The surface this nanobody covers on its target, a STAS domain-containing protein, is a largely hydrophobic patch formed by helices, a short stretch of strand and the neighboring loops, with several arginine, lysine and histidine side chains among them.

The target sequence is: MNVSPVVQQEENGVHIVSFQHDQQGQANADLVLTYFANEFLPGTAGHRRLVIDLTGVLSLNSASLGPLVQKLREMHDLDGHLALTGVTSPALKEIFALTRFDKVFPIYATRAEAIAAVRGPANAK

The starting nanobody is: QVQLVESGGGSVQPGESLRLSCQASGRIKNFLAMAWYRQAPGKQRELVARIFVLGFTDYGDSAWGRFTISRDNTRNTVYLQMTSLNVEDTAVYYCNGFKARSSSSGGVEDYWGRGTQVTVSS

This is the structural model for those sequences.
Amino acid sequence: MNVSPVVQQEENGVHIVSFQHDQQGQANADLVLTYFANEFLPGTAGHRRLVIDLTGVLSLNSASLGPLVQKLREMHDLDGHLALTGVTSPALKEIFALTRFDKVFPIYATRAEAIAAVRGPANAK
Amino acid sequence: QVQLVESGGGSVQPGESLRLSCQASGRIKNFLAMAWYRQAPGKQRELVARIFVLGFTDYGDSAWGRFTISRDNTRNTVYLQMTSLNVEDTAVYYCNGFKARSSSSGGVEDYWGRGTQVTVSS
């Protein structure tokens, strides 16, 4: 009955955040915005290995960008690792280029690659 | 005011090695990412190597595992170790860094050094 817009999973010690898709394979834009604004930082706190899978997310606005940057700082304080995947829509790629997020977030083509990246060698720190 | 200053460039023969250094006036751990770019005459600037604040690295196609980016937070310096240099590596090498804006806008600012020349010739 009640359906959370966010999907949380754990795979090989990696916490994974992704979003439910509609029949067109798209995440609901308002729900994604609300999640990043209100739920993302507390809901992912304490996880030292985090993957955010943006598959189906067509756009983000400025209110979502701040929490993403803040998570980088939180992960740095934890000696943790974060990677993105699913940055595939042309509109989302353009937003990442304009904000320079493509320069400051490690972004991988697949979820498997992102998971491998955040698990890295034991002394990559 | 942030400044990035490159050093370590010079002239070498093919097959030799060089290490470039980039010293920041602020702490490098406050950068979300730091990178080396290069620009050869008549070509566009291209990524050579990048190191993210969380320690991930990526490399441009031209580096092919010959180059290694690293950082030393105590010396406030990012390095590019270049080995097996060839003539096609001749270029001006630029240090680049990205910091979060101090305002609540959520954007980032980028900074560039003046560049250091690397010349590989026999």
């Amino acid at each position: 009955m009640n359906v959370s817009p966010v999907v949380q999973q754990e795979e090989n010690g990696v916490h994974i955040v992704s979003f439910q898709h509609d029949q067109q394979g798209q995440a609901n834009a308002d729900l994604v915005l609300t999640y990043f604004a209100n739920e993302f930082l507390p809901g992912t706190a304490g996880h030292r290995r985090l993957v955010i899978d943006l598959t189906g997310v067509l756009s983000l606005n400025s209110a979502s960008l701040g929490p993403l940057v803040q998570k980088l700082r939180e992960m740095h304080d934890l000696d943790g690792h974060l990677a993105l995947t699913g940055v595939t829509s042309p509109a989302l790629k353009e937003i990442f280029a304009l904000t320079r997020f493509d320069k400051v977030f490690p972004i991988y083509a697949t979820r498997a690659e992102a998971i491998a990246a955040v698990r890295g060698p034991a002394n990559a720190k | 005011q942030v400044q990035l200053v490159e050093s370590g460039g010079g002239s070498v023969q093919p097959g030799e090695s060089l290490r470039l250094s980039c010293q920041a006036s602020g702490r490098i751990k406050n950068f979300l990412a730091m990178a080396w770019y290069r620009q050869a005459p008549g070509k566009q600037r291209e990524l050579v190597a990048r190191i993210f604040v969380l320690g991930f690295t990526d490399y441009g196609d031209s580096a092919w595992g010959r180059f290694t980016i690293s950082r030393d937070n105590t010396r406030n310096t990012v390095y590019l170790q270049m080995t097996s240099l060839n003539v096609e590596d001749t270029a001006v090498y630029y240090c680049n860094g990205f910091k979060a804006r101090s305002s609540s806008s959520g954007g980032v600012e980028d900074y560039w050094g003046r560049g250091t020349q690397v010349t590989v010739s026999s």

Residues are numbered sequentially along each chain, without an antibody numbering scheme. Every structure and effect on binding here is computed, so treat each as a plausible guess and not as a measurement.

At the start, the binder's CDR1 rests on target V69 and V104, its CDR2 spans the area from L72 to P106 by way of H81, and its CDR3 lies over R100, K103 and V104. Each mutant changes one binder residue and is compared with the parent sequence, the best design up to that point.

R50→Y, in CDR2, ranks lower than the parent sequence. The arginine lies against target K103, putting two positive charges close together. Tyrosine would remove that repulsion, yet the mutant has no reliably predicted binding pose. Arginine's shape or flexibility may be worth more than its charge costs.

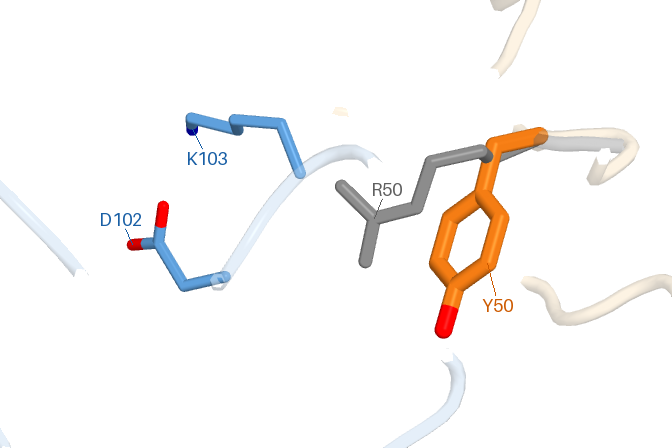
R50→Y overlaid on the parent's pose near target D102 and K103, with the old side chain gray, the new one orange and target residues blue. Dashes in these pictures mark polar contacts in a single prediction; some don't hold up in repeat predictions, and the text doesn't count them.

F98→R, in CDR3, is predicted to weaken binding. The phenylalanine sits against target R100, K103 and V104, and with arginine the binder cannot be placed with confidence. A likely reason is that a nonpolar ring has become a positive charge beside two others.

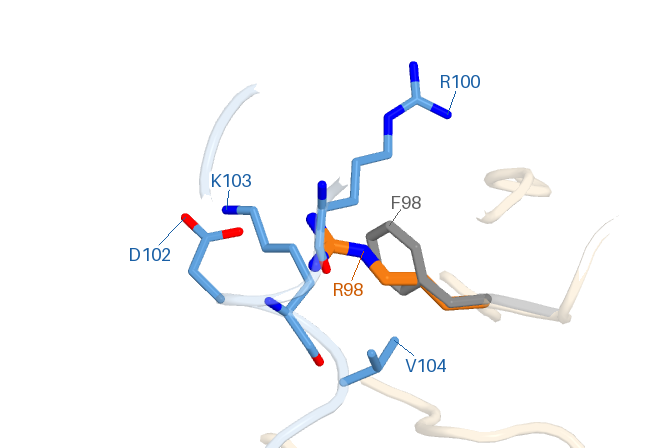
F98→R overlaid on the parent's pose, with target R100, D102, K103 and V104.

The CDR2 mutation F56→W ranks lower. The original ring touches target H81, P106, A117 and V118, while the mutant's pose is uncertain. Tryptophan keeps the aromatic character, so its extra bulk is the natural suspect.

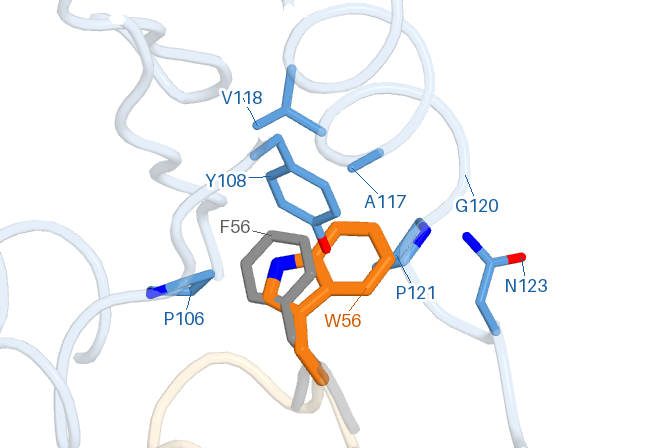
F56→W with nearby target residues, including P106, Y108, A117 and V118.

G107→K, in CDR3, is predicted to strengthen binding and becomes part of the parent sequence. Neither glycine nor lysine makes a consistent contact with the target, and the salt bridge from binder D110 to target R100 disappears. The contacts do not explain the gain.

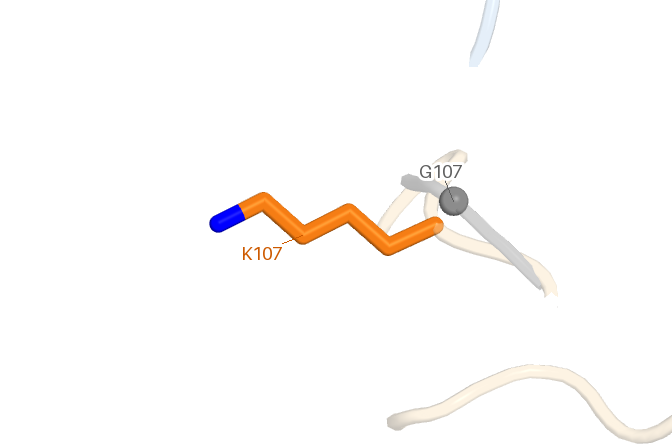
G107→K, with no target residue close enough to draw.

Next door, G106→A ranks lower. Glycine only grazes target L65, G66, V69 and F101, whereas alanine's methyl settles against L65 and F101. Binder F56 also picks up target L82, and the D110 salt bridge returns. Since added contact does not help, the loop may need glycine's small size or backbone freedom.

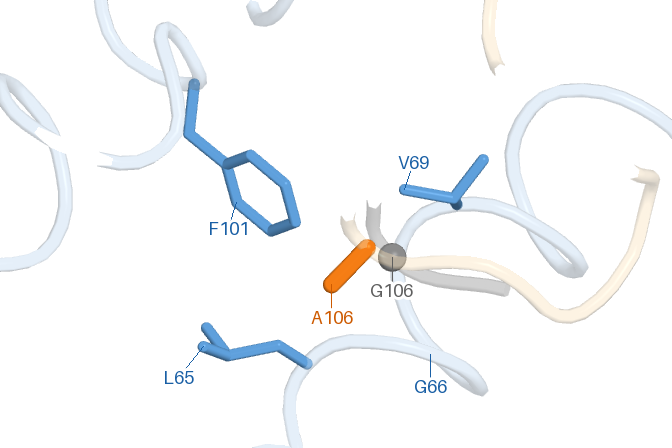
G106→A beside target L65, G66, V69 and F101.

F52→I, in CDR2, is predicted to weaken binding sharply. The phenylalanine lies across target V104, F105 and P106, and isoleucine leaves no dependable pose. Both are hydrophobic, but a shorter, branched side chain probably cannot cover this stretch as a flat ring does.

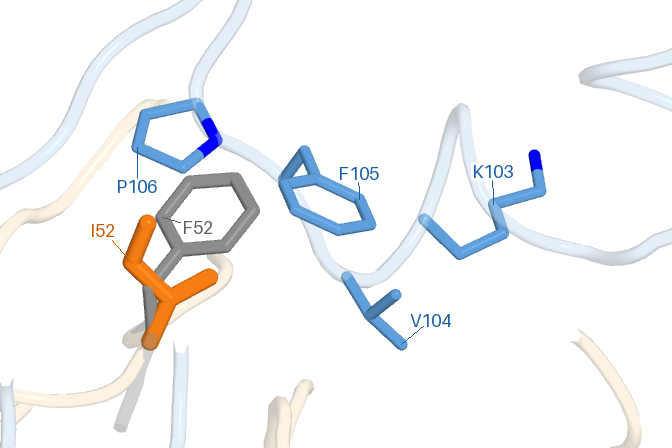
F52→I overlaid on the parent's pose, with target K103, V104, F105 and P106.

With S105→W in CDR3, the design ranks lower. Serine just brushes target G66, while tryptophan leans on S62, and the binder's D110 salt bridge reappears. These contacts give no clear reason for the drop, though a small polar serine offers a large ring little hydrophobic surface.

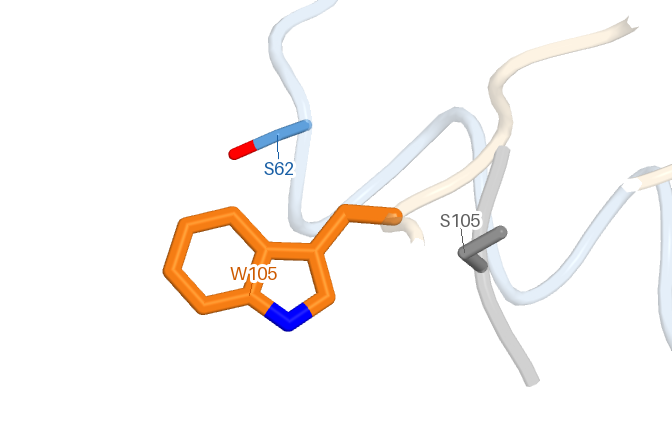
S105→W next to target S62.

V53→K, in CDR2, ranks far lower. Valine rests against target H76, and the lysine mutant has no convincing placement. Replacing a compact nonpolar group with a long, positive one may be costly here, especially with target R73 nearby.

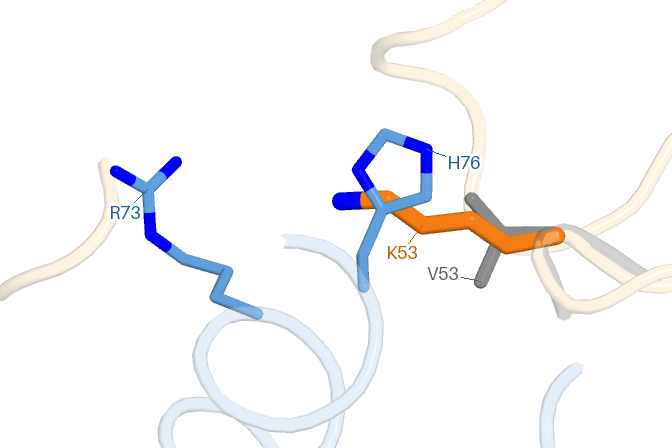
V53→K overlaid on the parent's pose, with target R73 and H76.

In CDR1, L32→Y is expected to weaken binding greatly. Leucine contacts target V104 in the parent, and with tyrosine the pose becomes uncertain. This nonpolar spot may have no room for a rigid ring, or no partner for its hydroxyl.

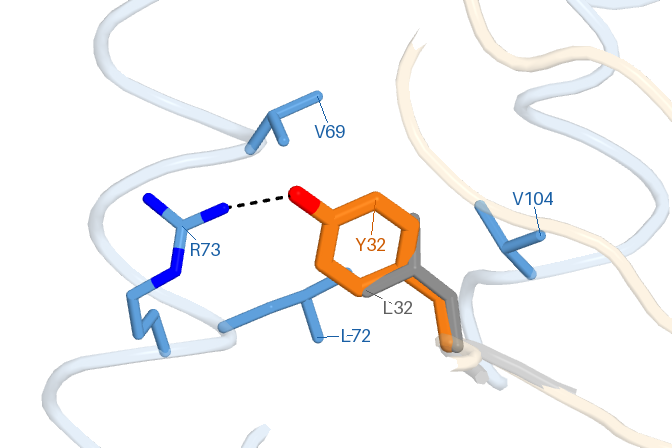
L32→Y among target V69, L72, R73 and V104.

L54→W, in CDR2, ranks lower. Leucine nestles among target L72, M75, H76, H81 and L82, between helix and strand. In the mutant the binder docks differently, with tryptophan on S62, L65, G66, V69, T99 and F101. The move suggests that the original site is too tight for the double ring.

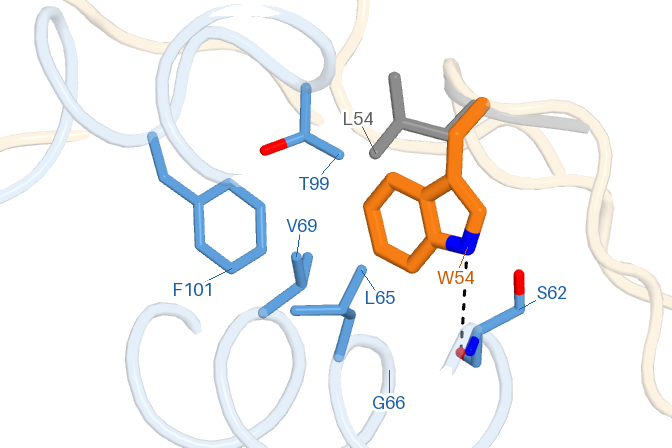
L54→W with the old binder overlaid on the new pose, near target S62, L65, G66, V69, T99 and F101.

M34→V, in CDR1, ranks higher and joins K107 in the parent sequence. Neither side chain has a lasting contact with the target, but binder F56 gains target L82 and binder D110 regains its salt bridge to R100. The effect is presumably indirect, perhaps through how the binder supports its loops. The same two contacts appeared with G106→A, so they do not guarantee an improvement.

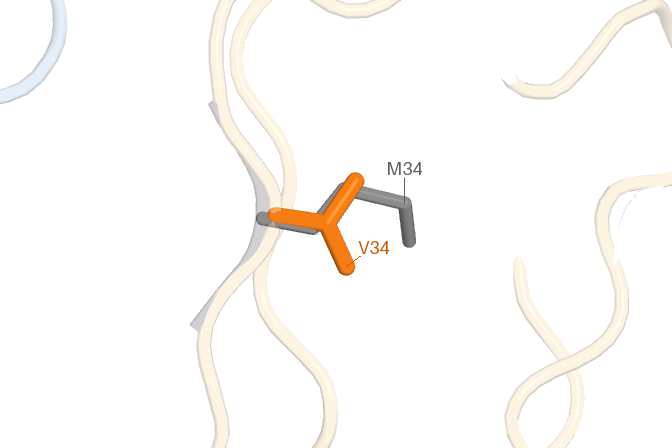
M34→V, with no target residue near enough to show.

L54→H is predicted to weaken binding by a large margin. Histidine keeps target L72, H81 and L82 and adds a hydrogen bond to the L82 backbone, but gives up M75 and H76. Binder V53 gains target L72, while binder F56 loses L82. The new bond apparently fails to repay the lost packing and the cost of burying a polar ring.

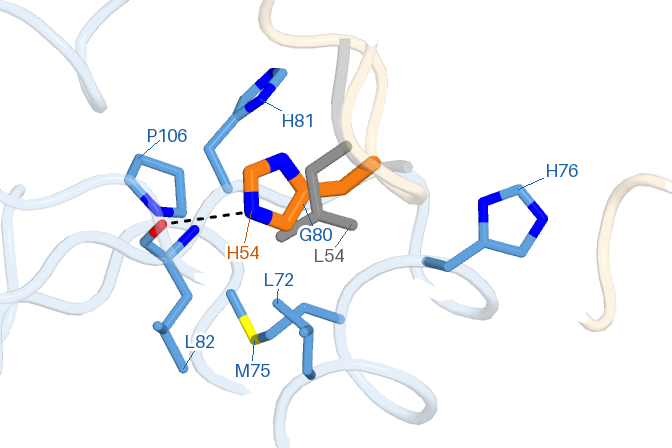
L54→H among target residues including L72, M75, H76, H81 and L82.

The CDR3 mutant V108→Q ranks far lower. Valine lies against target R100 and F101, and glutamine yields no trustworthy pose. An arginine's carbon stem and a phenyl ring can form a nonpolar surface, which plausibly suits valine better than a longer, polar amide.

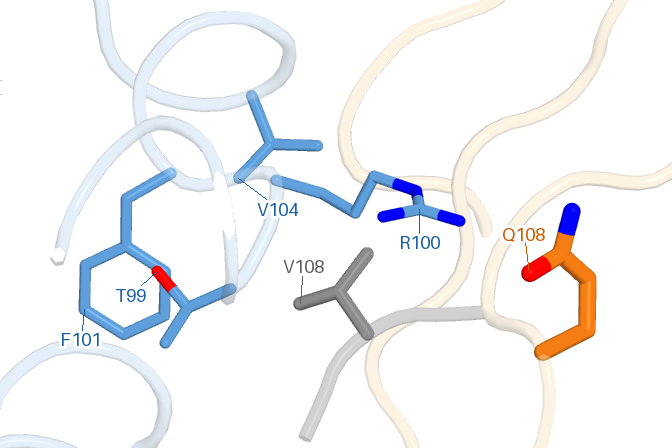
V108→Q overlaid on the parent's pose, with target T99, R100, F101 and V104.

F56→A is predicted to strengthen binding, and is carried forward with V34 and K107. The ring reached target H81, L82, P106, A117 and V118, while alanine keeps only P106. The contacts alone do not account for this. Together with the lower rank of tryptophan, it suggests that bulk here hinders the seating of CDR2.

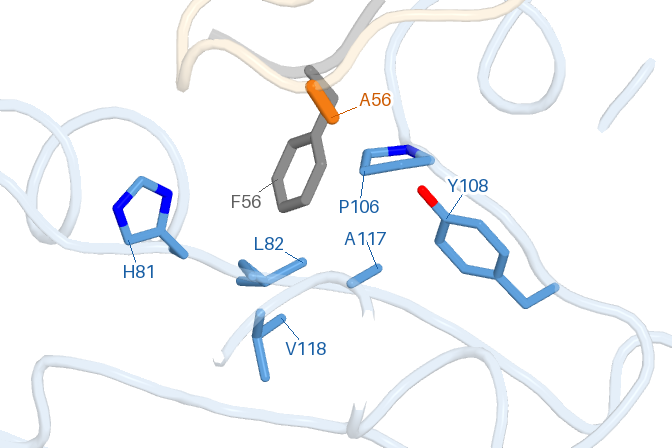
F56→A with target H81, L82, P106, Y108, A117 and V118.

F52→Y ranks far below the parent sequence. The binder shifts to another pose, and the ring leaves target V104, F105 and P106 for G66 and V69. Only a hydroxyl has been added, so the original site probably lacks the space or the hydrogen-bond partner it would need.

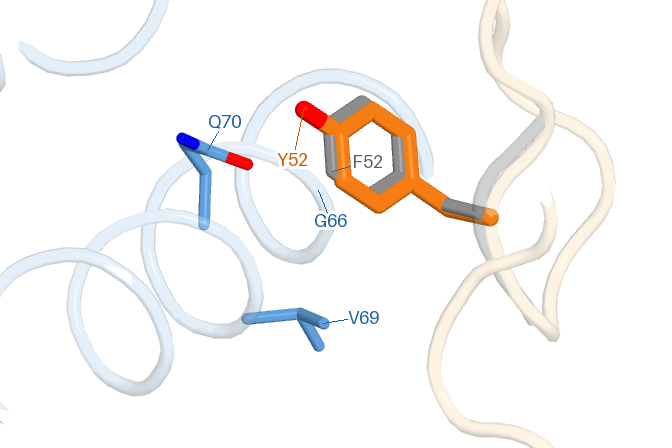
F52→Y with the old binder overlaid on the new pose, near target G66, V69 and Q70.

G106→V is expected to weaken binding. Glycine's glancing contacts with target L65, G66, V69 and F101 give way to firmer contact with L65 alone. As with alanine, a side chain may crowd the loop or restrict its backbone.

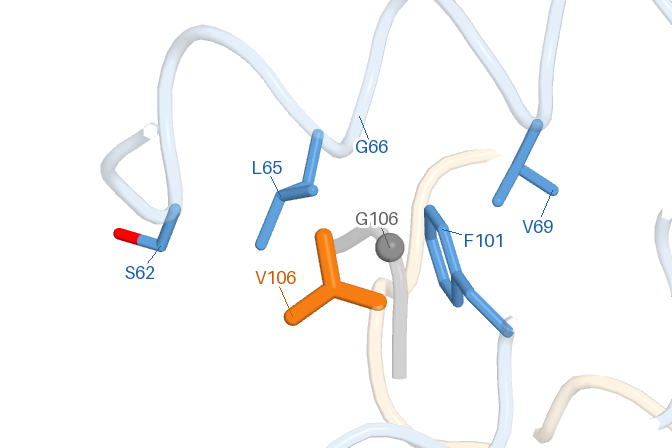
G106→V near target S62, L65, G66, V69 and F101.

F52→I, now in a parent sequence carrying V34 and A56, again ranks far lower. This time there is a pose to inspect: isoleucine holds target V104 and P106 but misses F105. Binder L32 gains target L72, but binder A56 loses P106 and binder L54 loses its backbone hydrogen bond to H81. The phenyl ring thus seems to help position the rest of CDR2.

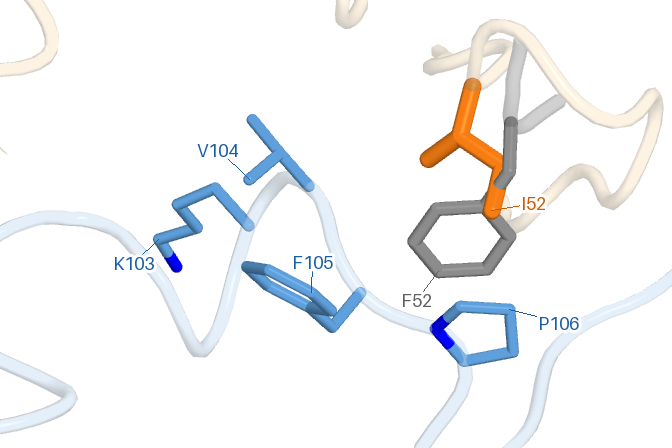
F52→I beside target K103, V104, F105 and P106.

The best design overall combines M34→V, F56→A and G107→K. It ranks far higher than the starting nanobody, and its interface is predicted with confidence.

Its sequence is: QVQLVESGGGSVQPGESLRLSCQASGRIKNFLAVAWYRQAPGKQRELVARIFVLGATDYGDSAWGRFTISRDNTRNTVYLQMTSLNVEDTAVYYCNGFKARSSSSGKVEDYWGRGTQVTVSS

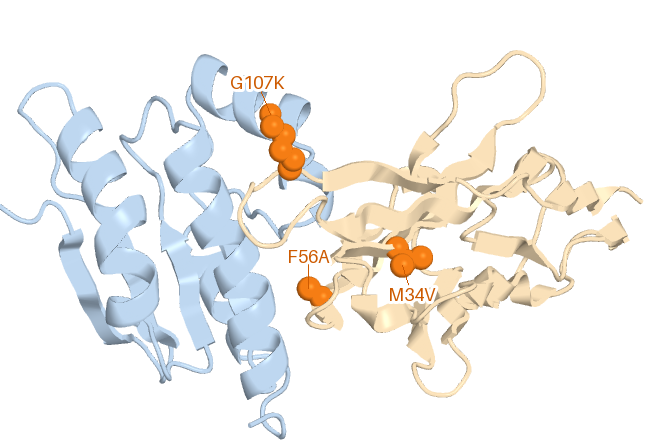
The final complex, with the target pale blue, the binder pale orange and the side chains that differ from the start as orange spheres.

Against this target, the predictions favor closely fitted nonpolar side chains. Binder L32, A33, F52, F98 and V108 gather around target V104, with F52 extending over F105 and P106, where neither isoleucine nor tyrosine can stand in for it. Binder L54 fills the site between target L72 and L82 and makes a backbone hydrogen bond to H81. Near target R100, the favored binder residues are phenylalanine at 98 and valine at 108. D110 adds a salt bridge there, although its presence does not track the ranking.

Elsewhere on the binder, the predictions prefer a small alanine at 56, glycine at 106 and the original R50, V53 and S105, along with V34 and K107, which make no steady contact with the target. They disfavor positive charge at 53 or 98, polar groups at 32, 52, 54 or 108, and tryptophan at 54, 56 or 105. Above all, they favor keeping the hydrophobic center well fitted over adding contacts around it.